Antibody Fv designs against a Serratia N-acetyltransferase family protein

Target: MSGSNALSCQVAEVDGLLVGFQALSADDALPPDTADIATFSRLSPKVRGVGSALFPATLAAAKSHGFKHINATIRADNVGGLAYYHKMGFRDYDRLPQVPLSDGTPVDRIKKRFSV

Starting Fv: VH: QVQLVQSGAEVKKPGSSVKVSCKASGYTFTDYQLHWVRQAPGQGLEWIGYIIPFYDDTEYNQNFKDKATITADESTNTAYMELSSLRSEDTAFYFCARSNGGLFYWGQGTTVTVSS VL: DIQLTQSPSSLSASVGDRVTMSCKSSQSLYRSRYGRNSLAWYQQKPGKAPKLLIYWADTLESGVPSRFSGSGSGTDFTLTISSLQPEDIATYYCHQYNRGYTFGGGTKLEIK

Folding the sequences together gives this model.
């Protein structure tokens, strides 16, 4: 998901094991002043607070690139992700209907935005 | 159900302004973008812009940046579009629409007629 | 800027006919992130607001009759009405929501 187009990628490791990352990228489906964020944290072993620990650096990267907003697009069934971004100050502003998972199951996506 | 109810028809003289309202019900007003679209008589559909009511944040089609001003009032669940410096070519139907990921659910439309 | 070209601009057919109309995009509408094409079809009857028929190029909106279907991928898209009904008199618009918001010029459908 994050790759050659990432503007920032903050990683967290414990004893050399990657336990999470938070990436910031551009997306041409978003306004030019809005960056896109993705957050991953490992479920096994579970390390709490990875996204919250990485967000200050991700926010600093967004500011240094001149972005005014950060977009998060979250599966509607991802209760933890929805709660995480709300806690960080992201608020709902759109909802994409019926986006398929890899197995074809349609799941809505909720779009939340943070003001930088 | 989602409903968008627009204000009534307007007849205006060139050089004046008009403010069209769009009252929303049946959903959480601040969770979605609200868009405006123009349709000149006998013509196709032309996107004007949107507002994210929670942030009072707008985006405009370049062709309308100096023509349209979009606002929202969260206390009444109402969006507004003001058209300034009206000319005869501004005569059209004006629709508001709630966006679901870019998919539009439309109000009934408001006719604005500009004639001397 | 993504441009959409619809053809034909007008079309006349008899009740019961299979009707197809085309929408071509100047750029691909496929989003690998979603595995979908960001293309919708709207029906606009005279004097009314447009009504959503199909989204993601081929997904039928709830409450829309099954005689409507969408197909295509990338830049070439088709709306099909399998058996034309009298109430299908309308102008049909394609709409892209991949980058910005663009509408095709419409196909006006009339019944002979």

The site centers on the target's strand residues Arg91 to Leu96 and the adjoining Pro97 to Pro100. It also takes in Arg109, Arg113 and an acidic patch including Asp27, Asp28 and Asp36. Binder residues are marked heavy or light and numbered sequentially along each chain; unmarked residues are the target's.

All structures and binding outcomes here are computed predictions, not measurements. Each design is made from, and compared with, the best one so far, called the template.

The heavy Ile52→Leu / light Arg31→Ser / light Tyr34→Trp design is predicted to bind less tightly than the template. Heavy Leu52 still rests on Tyr93, and light Trp34 adds Thr73 and Arg109 to its contacts with Leu96 and Val99. However, light Ser31 gives up salt bridges to Asp27 and Asp28, and heavy Gln33 stops packing against Tyr93. These losses may outweigh the larger ring's gains.

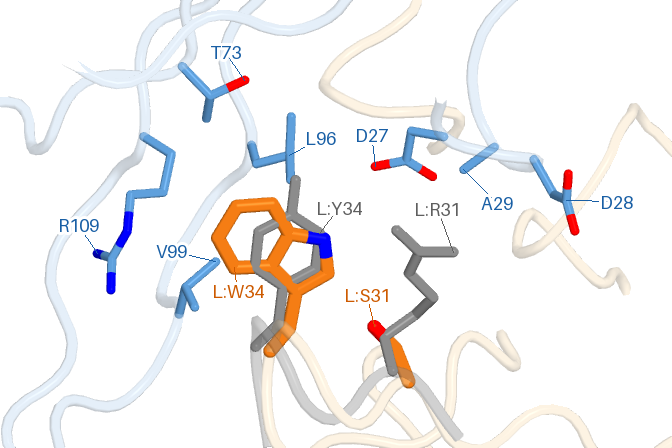
Light Tyr34→Trp and Arg31→Ser near target Asp27, Asp28, Leu96 and Val99, with old side chains gray, new ones orange and target residues blue. Only one of the repeated predictions is pictured each time, with dashes for its possible hydrogen bonds; only those that persist from model to model count as bonds in the text.

The modelled interface after heavy Thr30→Ser / heavy Asp31→Val / heavy Gly101→Tyr / light Tyr34→Lys is much less stable. No reliable pose emerges. In the template, heavy Asp31 and Gly101 make backbone hydrogen bonds with the Asp94 and Arg95 stretch. A tyrosine may crowd that close approach, while lysine is a poor replacement for the light Tyr34 ring against Leu96 and Val99.

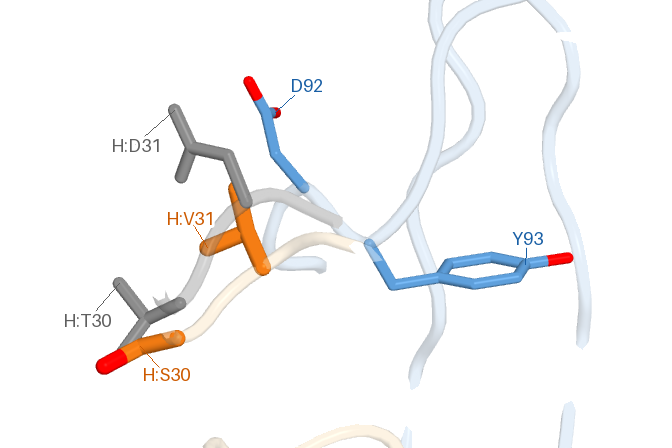
Heavy Asp31→Val and Thr30→Ser near target Asp92 and Tyr93, laid onto the template's pose.

Heavy Gln33→Ile / light Arg33→Asn / light Arg99→Gly behaves in prediction as a severely compromised binder. Heavy Ile33 still touches Tyr93 but loses the backbone hydrogen bond. The light mutations remove salt bridges to Asp27, Asp36 and Asp28, and light Arg31 also lets go of Asp28. Leaving the acidic patch with so few positive partners probably contributes.

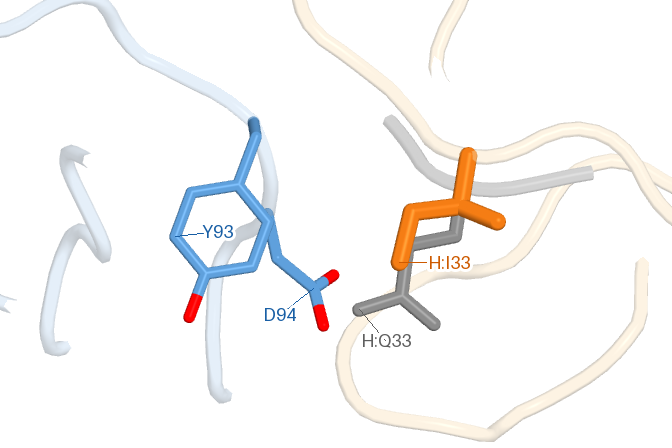
Heavy Gln33→Ile beside target Tyr93 and Asp94.

For heavy Thr30→Ser / heavy Ile52→Val / light Arg33→Lys / light Tyr34→Ser, the predicted strength of binding shrinks sharply. The complex cannot be placed with confidence. Serine is too small to cover Leu96 and Val99 as light Tyr34 does, and heavy Val52 offers Tyr93 less surface, but neither change is isolated.

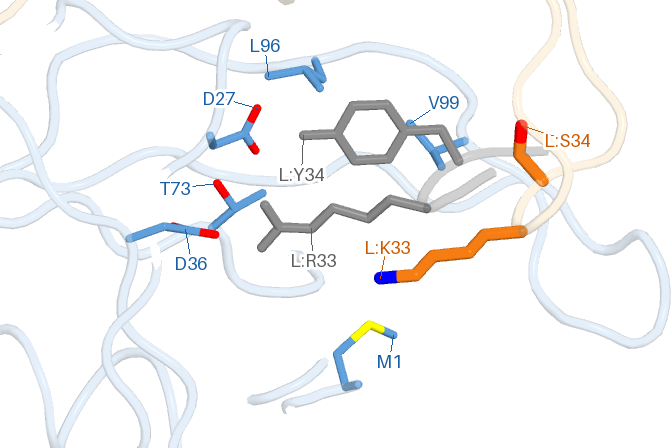
Light Arg33→Lys and Tyr34→Ser near target Asp27, Asp36, Leu96 and Val99, laid onto the template's pose.

Under heavy Tyr32→His / heavy Gln33→Glu / light Arg33→Lys / light Arg36→Gln, computed binding is better. Heavy Glu33 keeps the backbone bond to Tyr93 and now packs against Asp94 despite their shared charge, while heavy Ser99 gains a hydrogen bond to Asp94. Light Lys33 preserves both salt bridges and light Gln36 stays on Pro100, though heavy His32 only grazes Arg95. A closer fit around Asp94 may explain the gain. This design becomes the template.

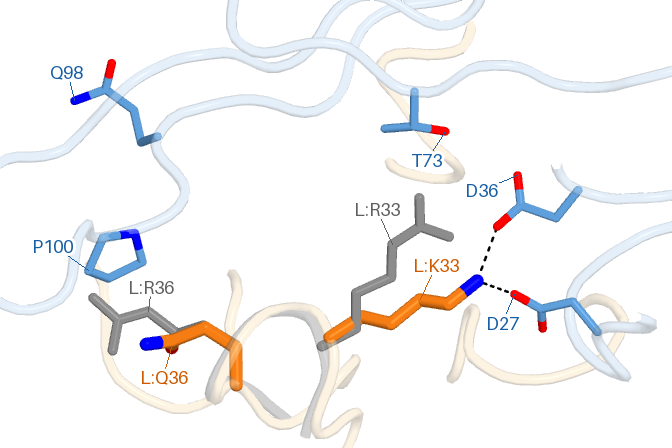
Light Arg33→Lys and Arg36→Gln with target Asp27, Asp36 and Pro100.

Predicted binding after heavy Ile52→Leu / heavy Gly101→Leu / light Arg99→Asn is far weaker. No dependable pose is found. Leucine adds bulk where heavy Gly101 lies against the target backbone, and asparagine cannot form the light Arg99 salt bridge with Asp28. Either could be responsible.

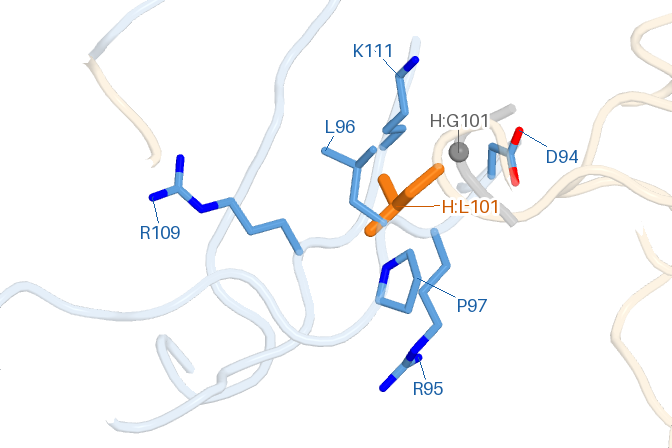
Heavy Gly101→Leu near target Asp94, Arg95 and Leu96, laid onto the template's pose.

The heavy Tyr55→Asp / light Arg31→Gln / light Tyr55→Phe design is expected to bind about as tightly as the template. Heavy Asp55 trades ring packing and a hydrogen bond for a salt bridge to Arg113, which heavy Ile52 and Phe54 now also contact. Light Phe55 stays on Pro97 and Gln98. The light Arg31 salt bridges disappear, as does the one from light Lys33 to Asp36. Gains and losses seem to cancel, and the template stays.

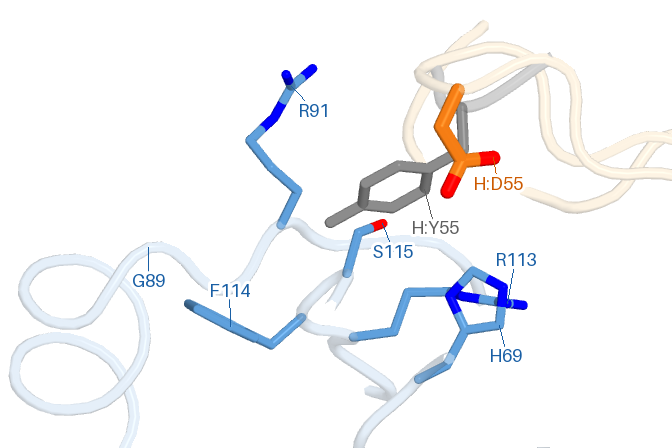
Heavy Tyr55→Asp with target Arg91 and Arg113.

The interface after heavy His32→Lys / heavy Tyr55→Lys / light Arg31→Met is predicted to be far less stable. Heavy Lys55 abandons Arg91 and Arg113, plausibly repelled by them, and light Met31 forms no salt bridges. Heavy Asp31 finds Arg91, but both it and heavy Glu33 lose their backbone bonds to the target strand.

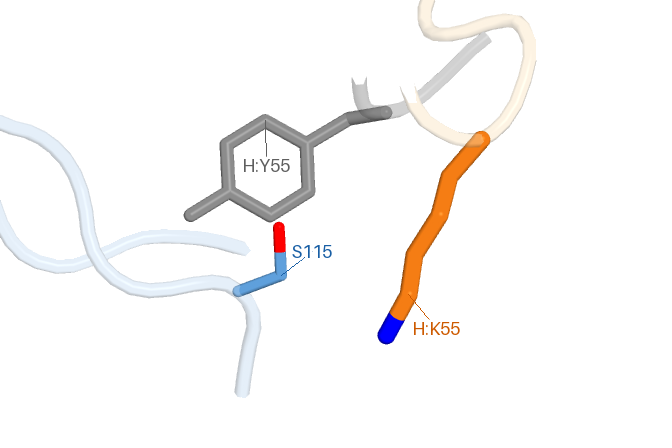
Heavy Tyr55→Lys near target Ser115, with the old binder laid onto the new pose.

Heavy Glu33→Phe / heavy Asp57→Gly / light Tyr34→Asp is modelled as a much poorer binder. Its pose is uncertain, so only the old contacts offer clues. The mutations put a bulky ring by Tyr93 and Asp94, remove the heavy Asp57 salt bridge to Arg113, and bring a charge to the nonpolar Leu96 and Val99.

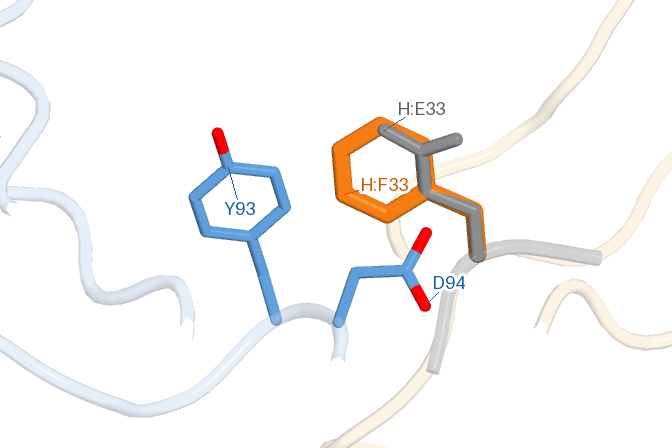
Heavy Glu33→Phe near target Tyr93 and Asp94, laid onto the template's pose.

For heavy Phe54→Tyr / light Asn98→Tyr / light Arg99→Lys, the computed strength of binding grows. Heavy Tyr54 adds a hydrogen bond to its packing on Arg91, and heavy Tyr55 gains one to that residue's backbone. Light Tyr98 lies against Ala29, which the asparagine hardly reached, and light Lys99 keeps the Asp28 salt bridge. Together these appear to outweigh the loss of both light Arg31 salt bridges. All three mutations join the template.

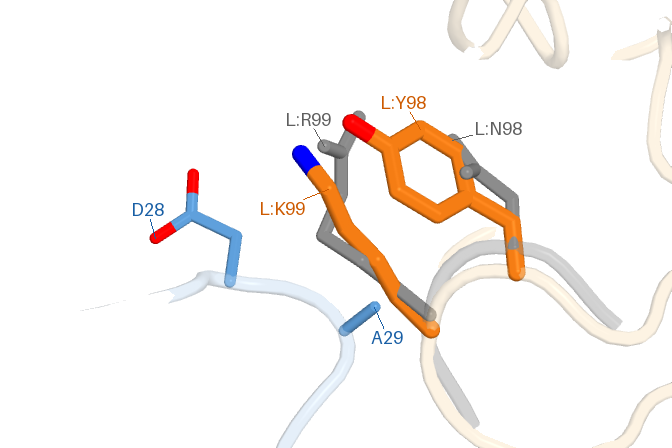
Light Arg99→Lys and Asn98→Tyr with target Asp28 and Ala29.

Under heavy Tyr55→Phe, predicted binding is essentially unaffected. The ring still packs against Arg91 and Arg113 but no longer hydrogen bonds to their backbones, suggesting that the hydroxyl adds little. The template keeps tyrosine.

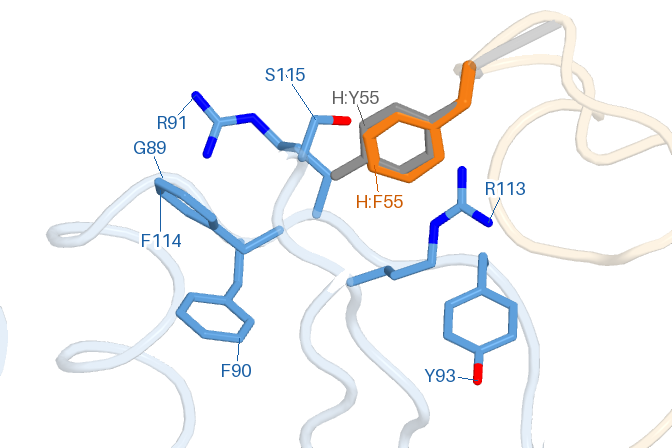
Heavy Tyr55→Phe with target Arg91 and Arg113.

Computed binding after heavy Glu33→Asn is weaker. The backbone bond to Tyr93 survives, but the shorter side chain no longer packs against Tyr93 or Asp94. Reach seems to matter more here than relieving the like-charge contact with Asp94.

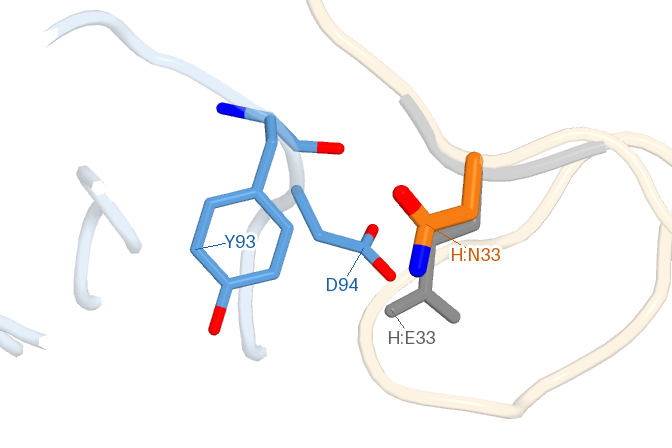
Heavy Glu33→Asn beside target Tyr93 and Asp94.

The heavy Glu33→Val / heavy Ser99→His / light Lys99→His design is predicted to bind far less tightly than the template. It settles into no convincing pose. Both heavy mutations alter residues fitted around Asp94, and a mostly neutral histidine is unlikely to replace light Lys99 at Asp28.

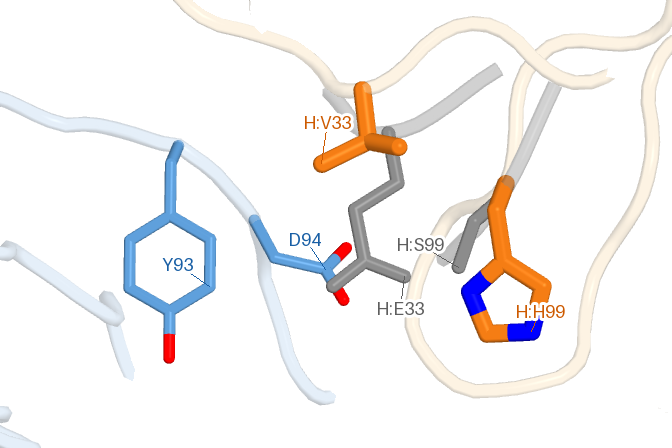
Heavy Glu33→Val and Ser99→His near target Tyr93 and Asp94, laid onto the template's pose.

The modelled interface after heavy Ile52→Met / heavy Leu103→Asn / light Tyr98→Arg / light Lys99→Arg is much less stable. Both new arginines pair with Asp28, light Arg31 regains Asp27, and heavy Met52 stays on Tyr93. Yet heavy Asn103 leaves Pro97, heavy Glu33 stops packing on Asp94, and heavy Tyr55 loosens its hold on Arg91 and Arg113. Extra salt bridges apparently cannot repay the lost fit.

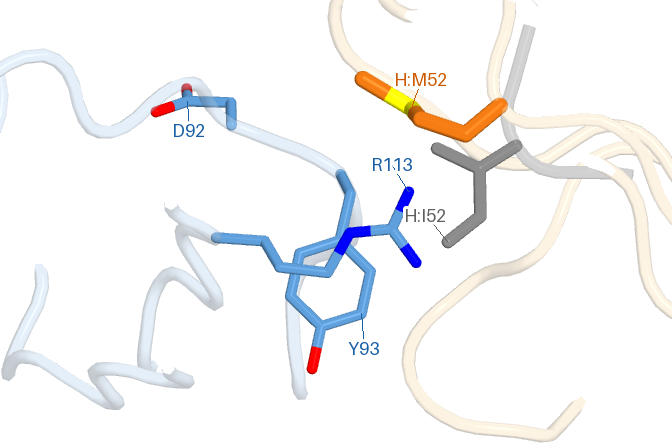
Heavy Ile52→Met with target Tyr93 and Arg113.

Heavy Asp56→Lys behaves in prediction as an improved binder. Neither side chain makes lasting contact with the target, so direct contacts do not explain the result. Nearby, heavy Ile52 gains packing on Arg113 and heavy Tyr55 on Ser115, hinting at a shift in CDR-H2. The mutation is kept.

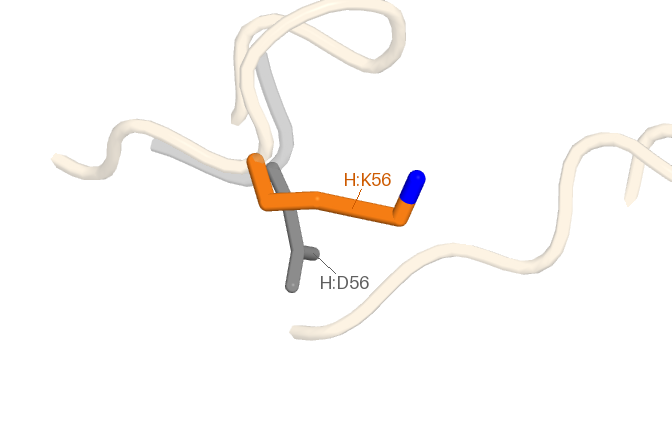
Heavy Asp56→Lys, with no target residue close enough to be drawn.

This last design is the best overall, with a confidently modelled interface and far better predicted binding than the starting Fv. It carries heavy Tyr32→His / Gln33→Glu / Phe54→Tyr / Asp56→Lys and light Arg33→Lys / Arg36→Gln / Asn98→Tyr / Arg99→Lys.

Final Fv: VH: QVQLVQSGAEVKKPGSSVKVSCKASGYTFTDHELHWVRQAPGQGLEWIGYIIPYYKDTEYNQNFKDKATITADESTNTAYMELSSLRSEDTAFYFCARSNGGLFYWGQGTTVTVSS VL: DIQLTQSPSSLSASVGDRVTMSCKSSQSLYRSKYGQNSLAWYQQKPGKAPKLLIYWADTLESGVPSRFSGSGSGTDFTLTISSLQPEDIATYYCHQYYKGYTFGGGTKLEIK

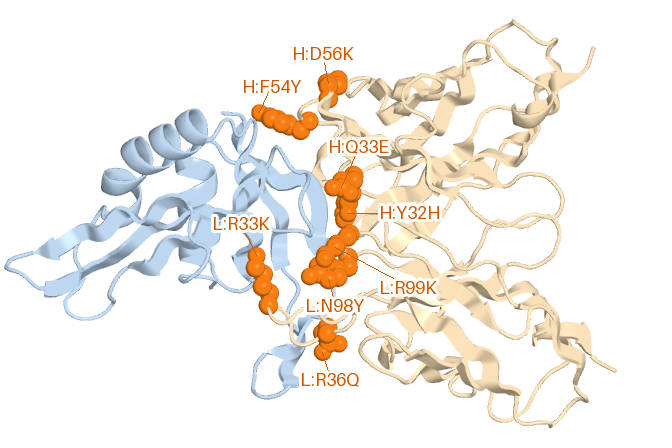
The final complex, with the target pale blue, the binder pale orange and side chains that differ from the start as orange spheres.

The predictions favor a binder that hydrogen bonds to the target's Tyr93 to Arg95 backbone through heavy Asp31, Glu33 and Gly101. Heavy position 33 appears to need a long polar side chain, with heavy Ser99 also meeting Asp94. Around Arg91 and Arg113, they favor rings at heavy 54 and 55 and an acid at heavy 57. Heavy 55 also accepts phenylalanine and, alongside other mutations, aspartate. Lysine beats aspartate at heavy 56, apparently indirectly.

The Leu96 to Pro100 stretch suits nonpolar cover from light Tyr34, Tyr55 and Trp56 and heavy Leu103. The acidic patch suits positive side chains at light 33 and 99, with light Tyr98 against Ala29, while the light Arg31 salt bridges look dispensable.

The predictions argue against shortening heavy Glu33 to asparagine. Less certainly, because these appear only in combination, they disfavor bulk at heavy 101, hydrophobic residues at heavy 33, lysine at heavy 55, small or charged residues at light 34, and loss of the positive charge at light 99.